# A Helical Minibinder Against a Plasmid Stabilization System Protein

A tyrosine projects from a β-strand of the target, a plasmid stabilization system protein, offering an aromatic ring for packing and a hydroxyl group for hydrogen bonding. Around it lie glutamates, asparagines and a few nonpolar side chains. The binder that faces this surface is a helical protein of 89 residues.

Target sequence: MTWLVNFSAQAEKFLKQQRIPKDIIYRLIQKALMKFRGERININLKKLGGVWEGFYRIRKGKVRIMAEFNFDNASVYIEVIDWRGNAYKS

Starting binder sequence: DKELEKYLKQILKKAQEFAKVNEKGYKLSNKELLKIFAEALKENPKALKEIYEGLTSKDEKKRIKGERKGMRVLRWALIKYFQELKAKQ

All structures and binding outcomes here are computational predictions, with no experimental measurements behind them.

At the start, that tyrosine, the target's Tyr77, meets Phe18 from binder helix 1 and Arg75 and Trp76 from binder helix 4. Each trial makes one substitution in the template, meaning the best design so far, and is judged against it.

## Helices 1 and 4 against the target's strands

The first trial puts aspartate in place of Glu17, a helix 1 residue that only grazes the target's Ala9. Predicted engagement of the target is essentially unchanged, and the template stays. Asp17 keeps the negative charge but has no lasting target contact, which suggests that the glancing touch contributes little.

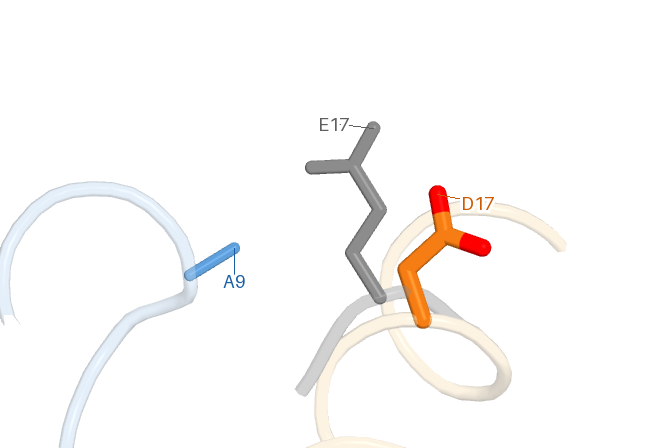
Aspartate (orange) in place of Glu17 (gray), with the target's Ala9 (blue). The close-ups each come from a single predicted structure, whose polar contacts are dashed; the text counts only contacts that most of the models share.

Valine in place of Ile79 shortens a helix 4 side chain that rests on the target's Asn6. The likely effect is that binding gets much stronger, and this variant becomes the template. Val79 lies against the target's Leu4 instead, while binder Glu17 settles onto the target's Ala9. Removing one carbon may let the helices seat more comfortably on the strands.

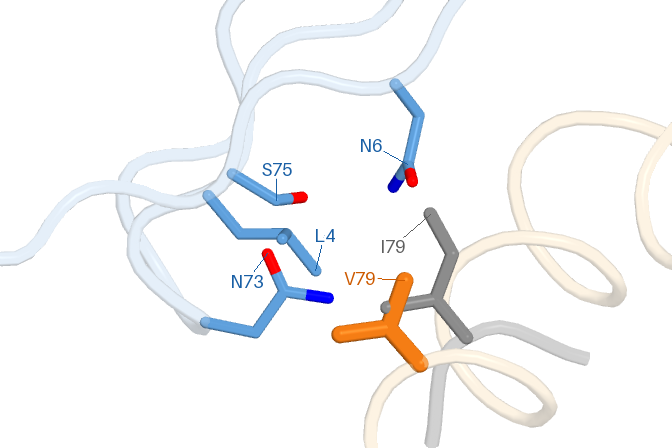
Valine in place of Ile79, with the target's Leu4, Asn6, Asn73 and Ser75.

In helix 1, leucine in place of Phe18 replaces a ring that lies against both Asn6 and Tyr77 of the target. Predicted binding worsens sharply, so phenylalanine stays. Leu18 reaches only Tyr77, and binder Glu17 loses its contact with the target's Ala9. Leucine is also hydrophobic, but it apparently lacks the breadth to span two strands.

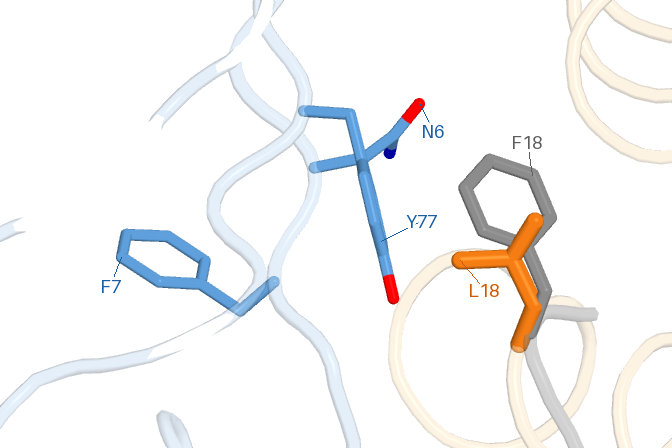
Leucine in place of Phe18, with the target's Asn6, Phe7 and Tyr77.

Serine in place of Arg72 alters a helix 4 residue that leans on the target's Glu68 and forms a salt bridge with it. Compared with the template, this binder shows a gain in predicted affinity, and the substitution is carried forward. Ser72 hydrogen-bonds to Glu68, and binder Asn22 gains a hydrogen bond to the target's Asn6. A small hydroxyl may satisfy the carboxylate with less crowding, especially as binder Arg75 already supplies a countercharge.

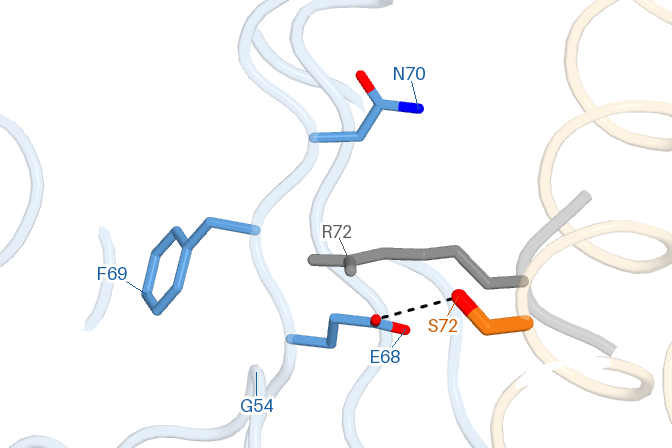
Serine in place of Arg72, with the target's Gly54, Glu68, Phe69 and Asn70.

The next trial puts arginine in place of Lys14, a helix 1 residue with no consistent target contact in this template. Modelled engagement stays about level, and lysine is retained. Arg14 does form a salt bridge with the target's Glu79, but the cost of desolvating and ordering the pair may cancel its benefit.

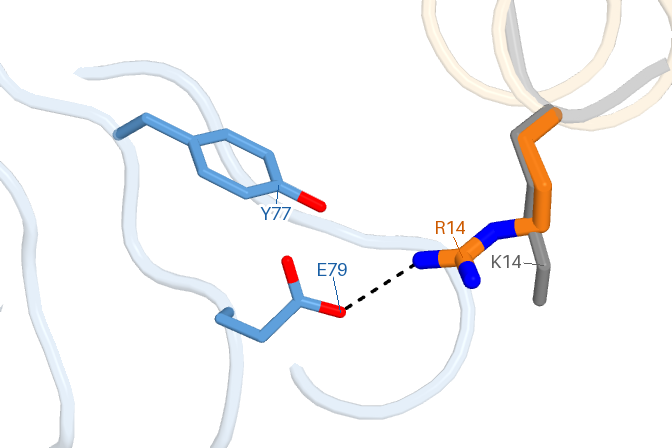
Arginine in place of Lys14, with the target's Tyr77 and Glu79.

Phenylalanine in place of Asn22 changes a helix 1 residue that sits against the target's Asn6 and hydrogen-bonds both to it and to the backbone of Phe7. Binding is expected to get much weaker, and the variant is set aside. Phe22 touches the target's Leu4, but both hydrogen bonds vanish, and binder Val21 leaves the target's Ala9 and Glu12. New contacts along helix 4 do not appear to compensate. The amide probably holds helix 1 in register, a job that a nonpolar ring cannot do in the same way.

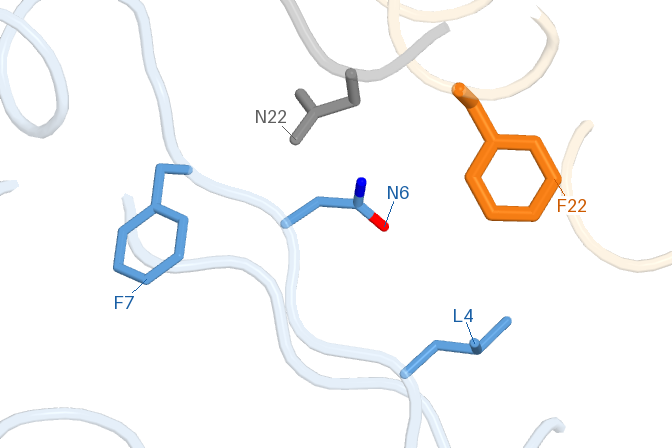
Phenylalanine in place of Asn22, with the target's Leu4, Asn6 and Phe7.

## Helix 3 and the surroundings of the target's Tyr77

Arginine in place of Lys49 falls in helix 3, at a position without a stable target contact. Predicted binding holds, and the template is unchanged. Arg49 finds no partner on the target either, so this exchange of like charges probably leaves the interface undisturbed.

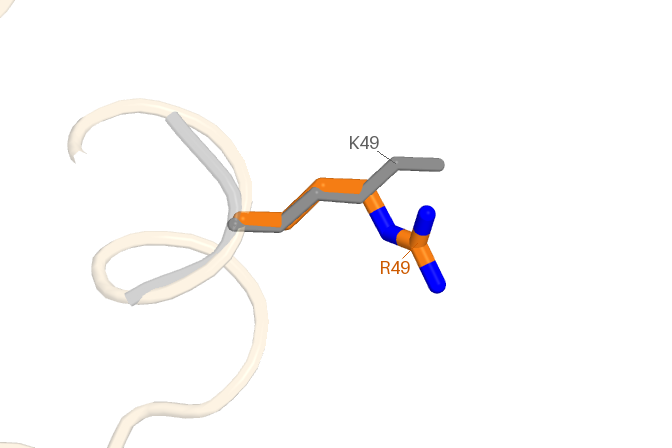
Arginine in place of Lys49, with no target residue near enough to be shown.

In helix 4, aspartate in place of Arg75 reverses the charge of a residue that pairs with the target's Glu68 and lies along Tyr77. Relative to the template, the variant shows a large loss of predicted affinity and is dropped. Its placement on the target is too uncertain for new contacts to be described. A plausible cause is that the short acid gives up both interactions and repels the nearby glutamates.

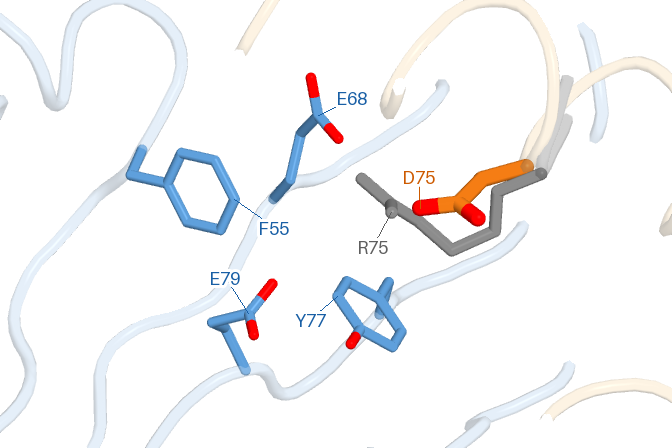
Aspartate in place of Arg75, superimposed on the template's pose, with the target's Phe55, Glu68, Tyr77 and Glu79.

Isoleucine in place of Phe18 offers a β-branched alternative to the ring that covers the target's Asn6 and Tyr77. Computed engagement wanes greatly, and the template keeps phenylalanine. Ile18 has no steady hold on the target, and binder Val21 and Asn22 lose packing too, although helix 4 gains contacts. Together with the leucine result, this suggests that the position needs a broad aromatic surface.

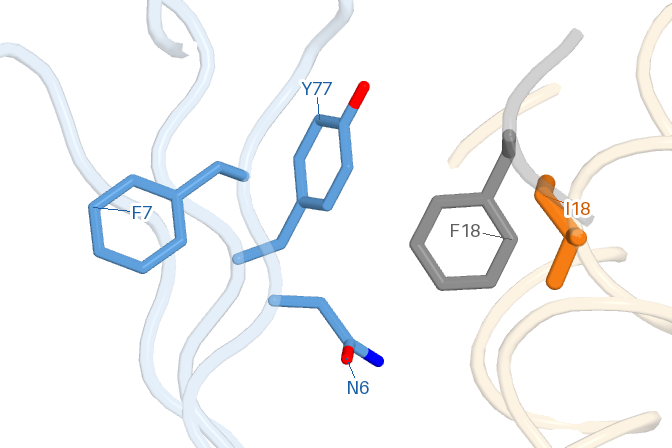
Isoleucine in place of Phe18, with the target's Asn6, Phe7 and Tyr77.

Tyrosine in place of Arg75 sets a neutral ring where arginine meets the target's Glu68 and Tyr77. The predicted effect is much weaker binding, so arginine stays. Tyr75 both contacts and hydrogen-bonds to Tyr77, and binder Arg68 and Trp76 pick up interactions, but the salt bridge to Glu68 is gone. Both replacements at this position remove its positive charge, which is probably what the acidic patch requires.

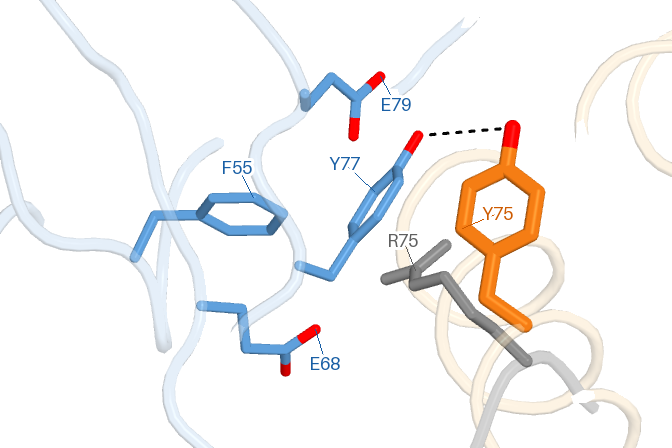
Tyrosine in place of Arg75, with the target's Phe55, Glu68, Tyr77 and Glu79.

## The target's Val51 loop and the binder's framework

Glutamate in place of Ile64 introduces a charge where helix 4 rests on Val51, in a target loop. Modelled binding holds, and the template stays. Glu64 still touches Val51, presumably through its methylene groups. Binder Arg68 gains a salt bridge to the target's Glu79, and binder Trp76 a hydrogen bond to the target's Glu68, without evident net benefit.

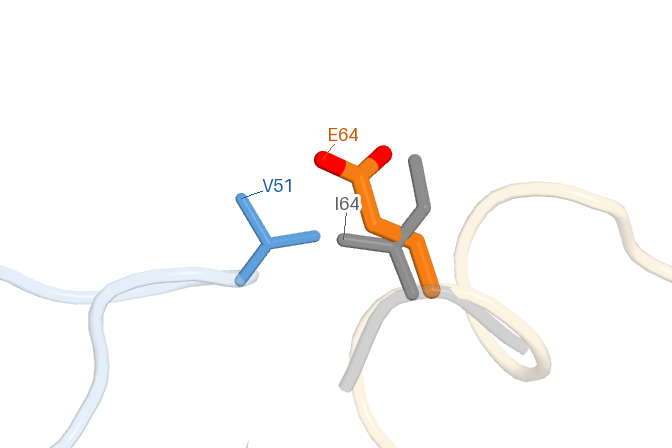
Glutamate in place of Ile64, with the target's Val51.

Leucine in place of Glu67 changes a helix 4 residue that has no regular partner on the target. Compared with the template, this binder gains predicted affinity and takes its place. Leu67 also makes no steady contact, though binder Lys14 now forms a salt bridge with the target's Glu79. The contacts do not settle the cause. Leucine may stabilize the helix, or shedding a negative charge may ease the approach to an acidic surface.

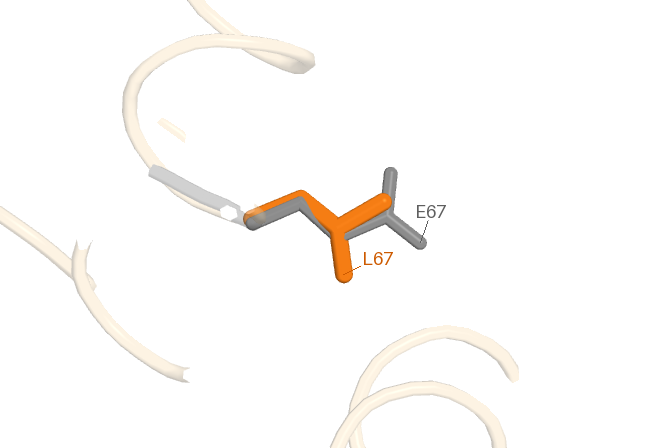
Leucine in place of Glu67, with no target residue close enough to be drawn.

Isoleucine in place of Ala19 enlarges a helix 1 side chain with no sustained target contact. Predicted engagement intensifies, and the variant becomes the template. Ile19 does not engage the target itself, but binder Val21 gains contact with the target's Phe7, and binder Lys24 forms a salt bridge with the target's Glu12. The effect seems indirect, perhaps arising from fuller packing within the binder that positions helix 1 and the following loop.

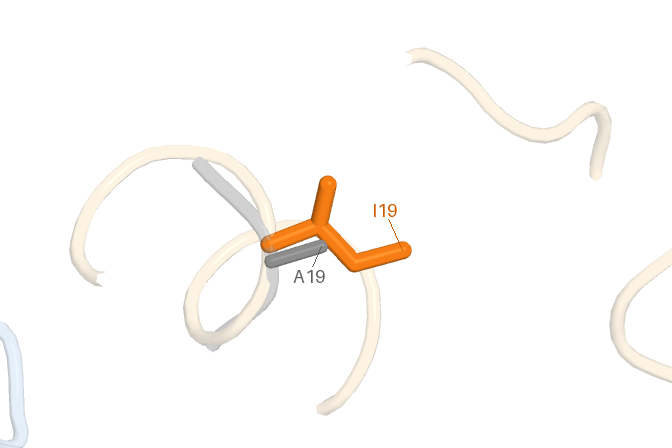
Isoleucine in place of Ala19, with no target residue near enough to appear.

Leucine in place of Val73 enlarges a helix 4 side chain that likewise lacks a lasting target contact. Binding is expected to get neither stronger nor weaker, and valine is kept. Leu73 finds no target partner, and a new salt bridge between binder Lys69 and the target's Glu53 appears to add little.

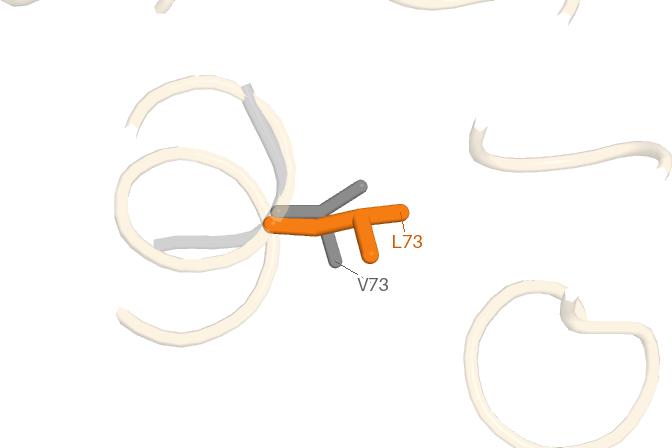
Leucine in place of Val73, with no target residue close enough to be shown.

Isoleucine in place of Lys61 removes a charge from a helix 4 position that touches the target's Val51. Computed binding holds, leaving the template as it is. Ile61 keeps that contact, while binder Lys65 shifts its packing from the target's Glu53 to Val51. The hydrocarbon stem of lysine seems to serve as well as a wholly nonpolar side chain.

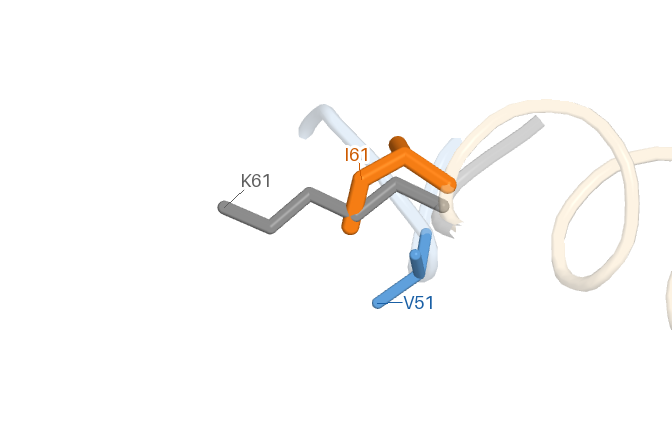
Isoleucine in place of Lys61, with the target's Val51.

Glutamine in place of Ile64 brings a neutral amide to the neighboring contact with the target's Val51. Against the template, the variant shows no appreciable change in predicted affinity and is not adopted. Gln64 stays on Val51, joined by binder Lys65 and Arg68, while binder Lys14, Val21 and Lys24 lose interactions elsewhere. Since isoleucine, glutamate and glutamine fare alike, this contact probably demands little chemical specificity.

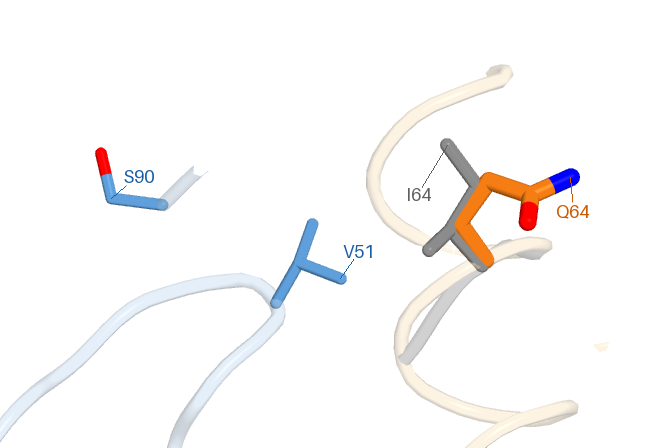
Glutamine in place of Ile64, with the target's Val51 and Ser90.

## The interface as a whole

The best design carries isoleucine in place of Ala19, leucine in place of Glu67, serine in place of Arg72 and valine in place of Ile79. It is predicted to bind far better than the starting design, and its interface is modelled with confidence.

Final binder sequence: DKELEKYLKQILKKAQEFIKVNEKGYKLSNKELLKIFAEALKENPKALKEIYEGLTSKDEKKRIKGLRKGMSVLRWALVKYFQELKAKQ

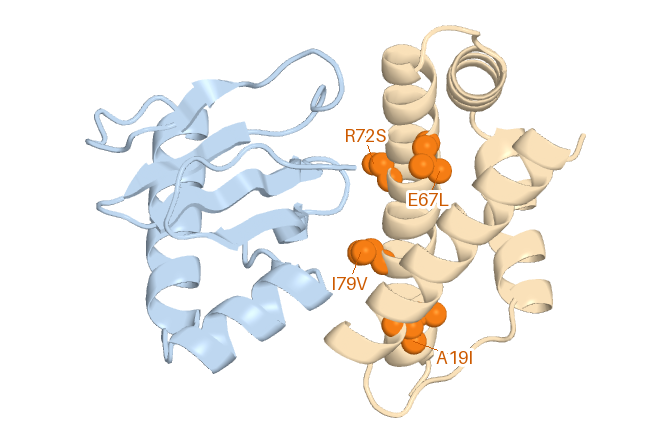
The whole final complex, with the target in pale blue, the binder in pale orange and the side chains that differ from the start as orange spheres.

The predictions favor a binder that surrounds the target's Tyr77 and complements the polar groups beside it. Helix 1 needs an aromatic ring at position 18 and a hydrogen-bonding amide at 22, with Val21 covering the target's Phe7, Ser8, Ala9 and Glu12. On helix 4, arginine at 75 pairs with the target's Glu68 and Glu79, and a small hydroxyl suits 72. Binder Trp76 packs broadly across the strands, although neither it nor Val21 is varied here.

The predictions also favor isoleucine at binder position 19, leucine at 67 and valine at 79, even though none has a steady target contact in the final model. Positions 61 and 64 tolerate the alternatives tried. The substitutions to avoid are an aliphatic side chain at 18, a nonpolar ring at 22 and loss of the positive charge at 75, even when new contacts appear elsewhere in exchange.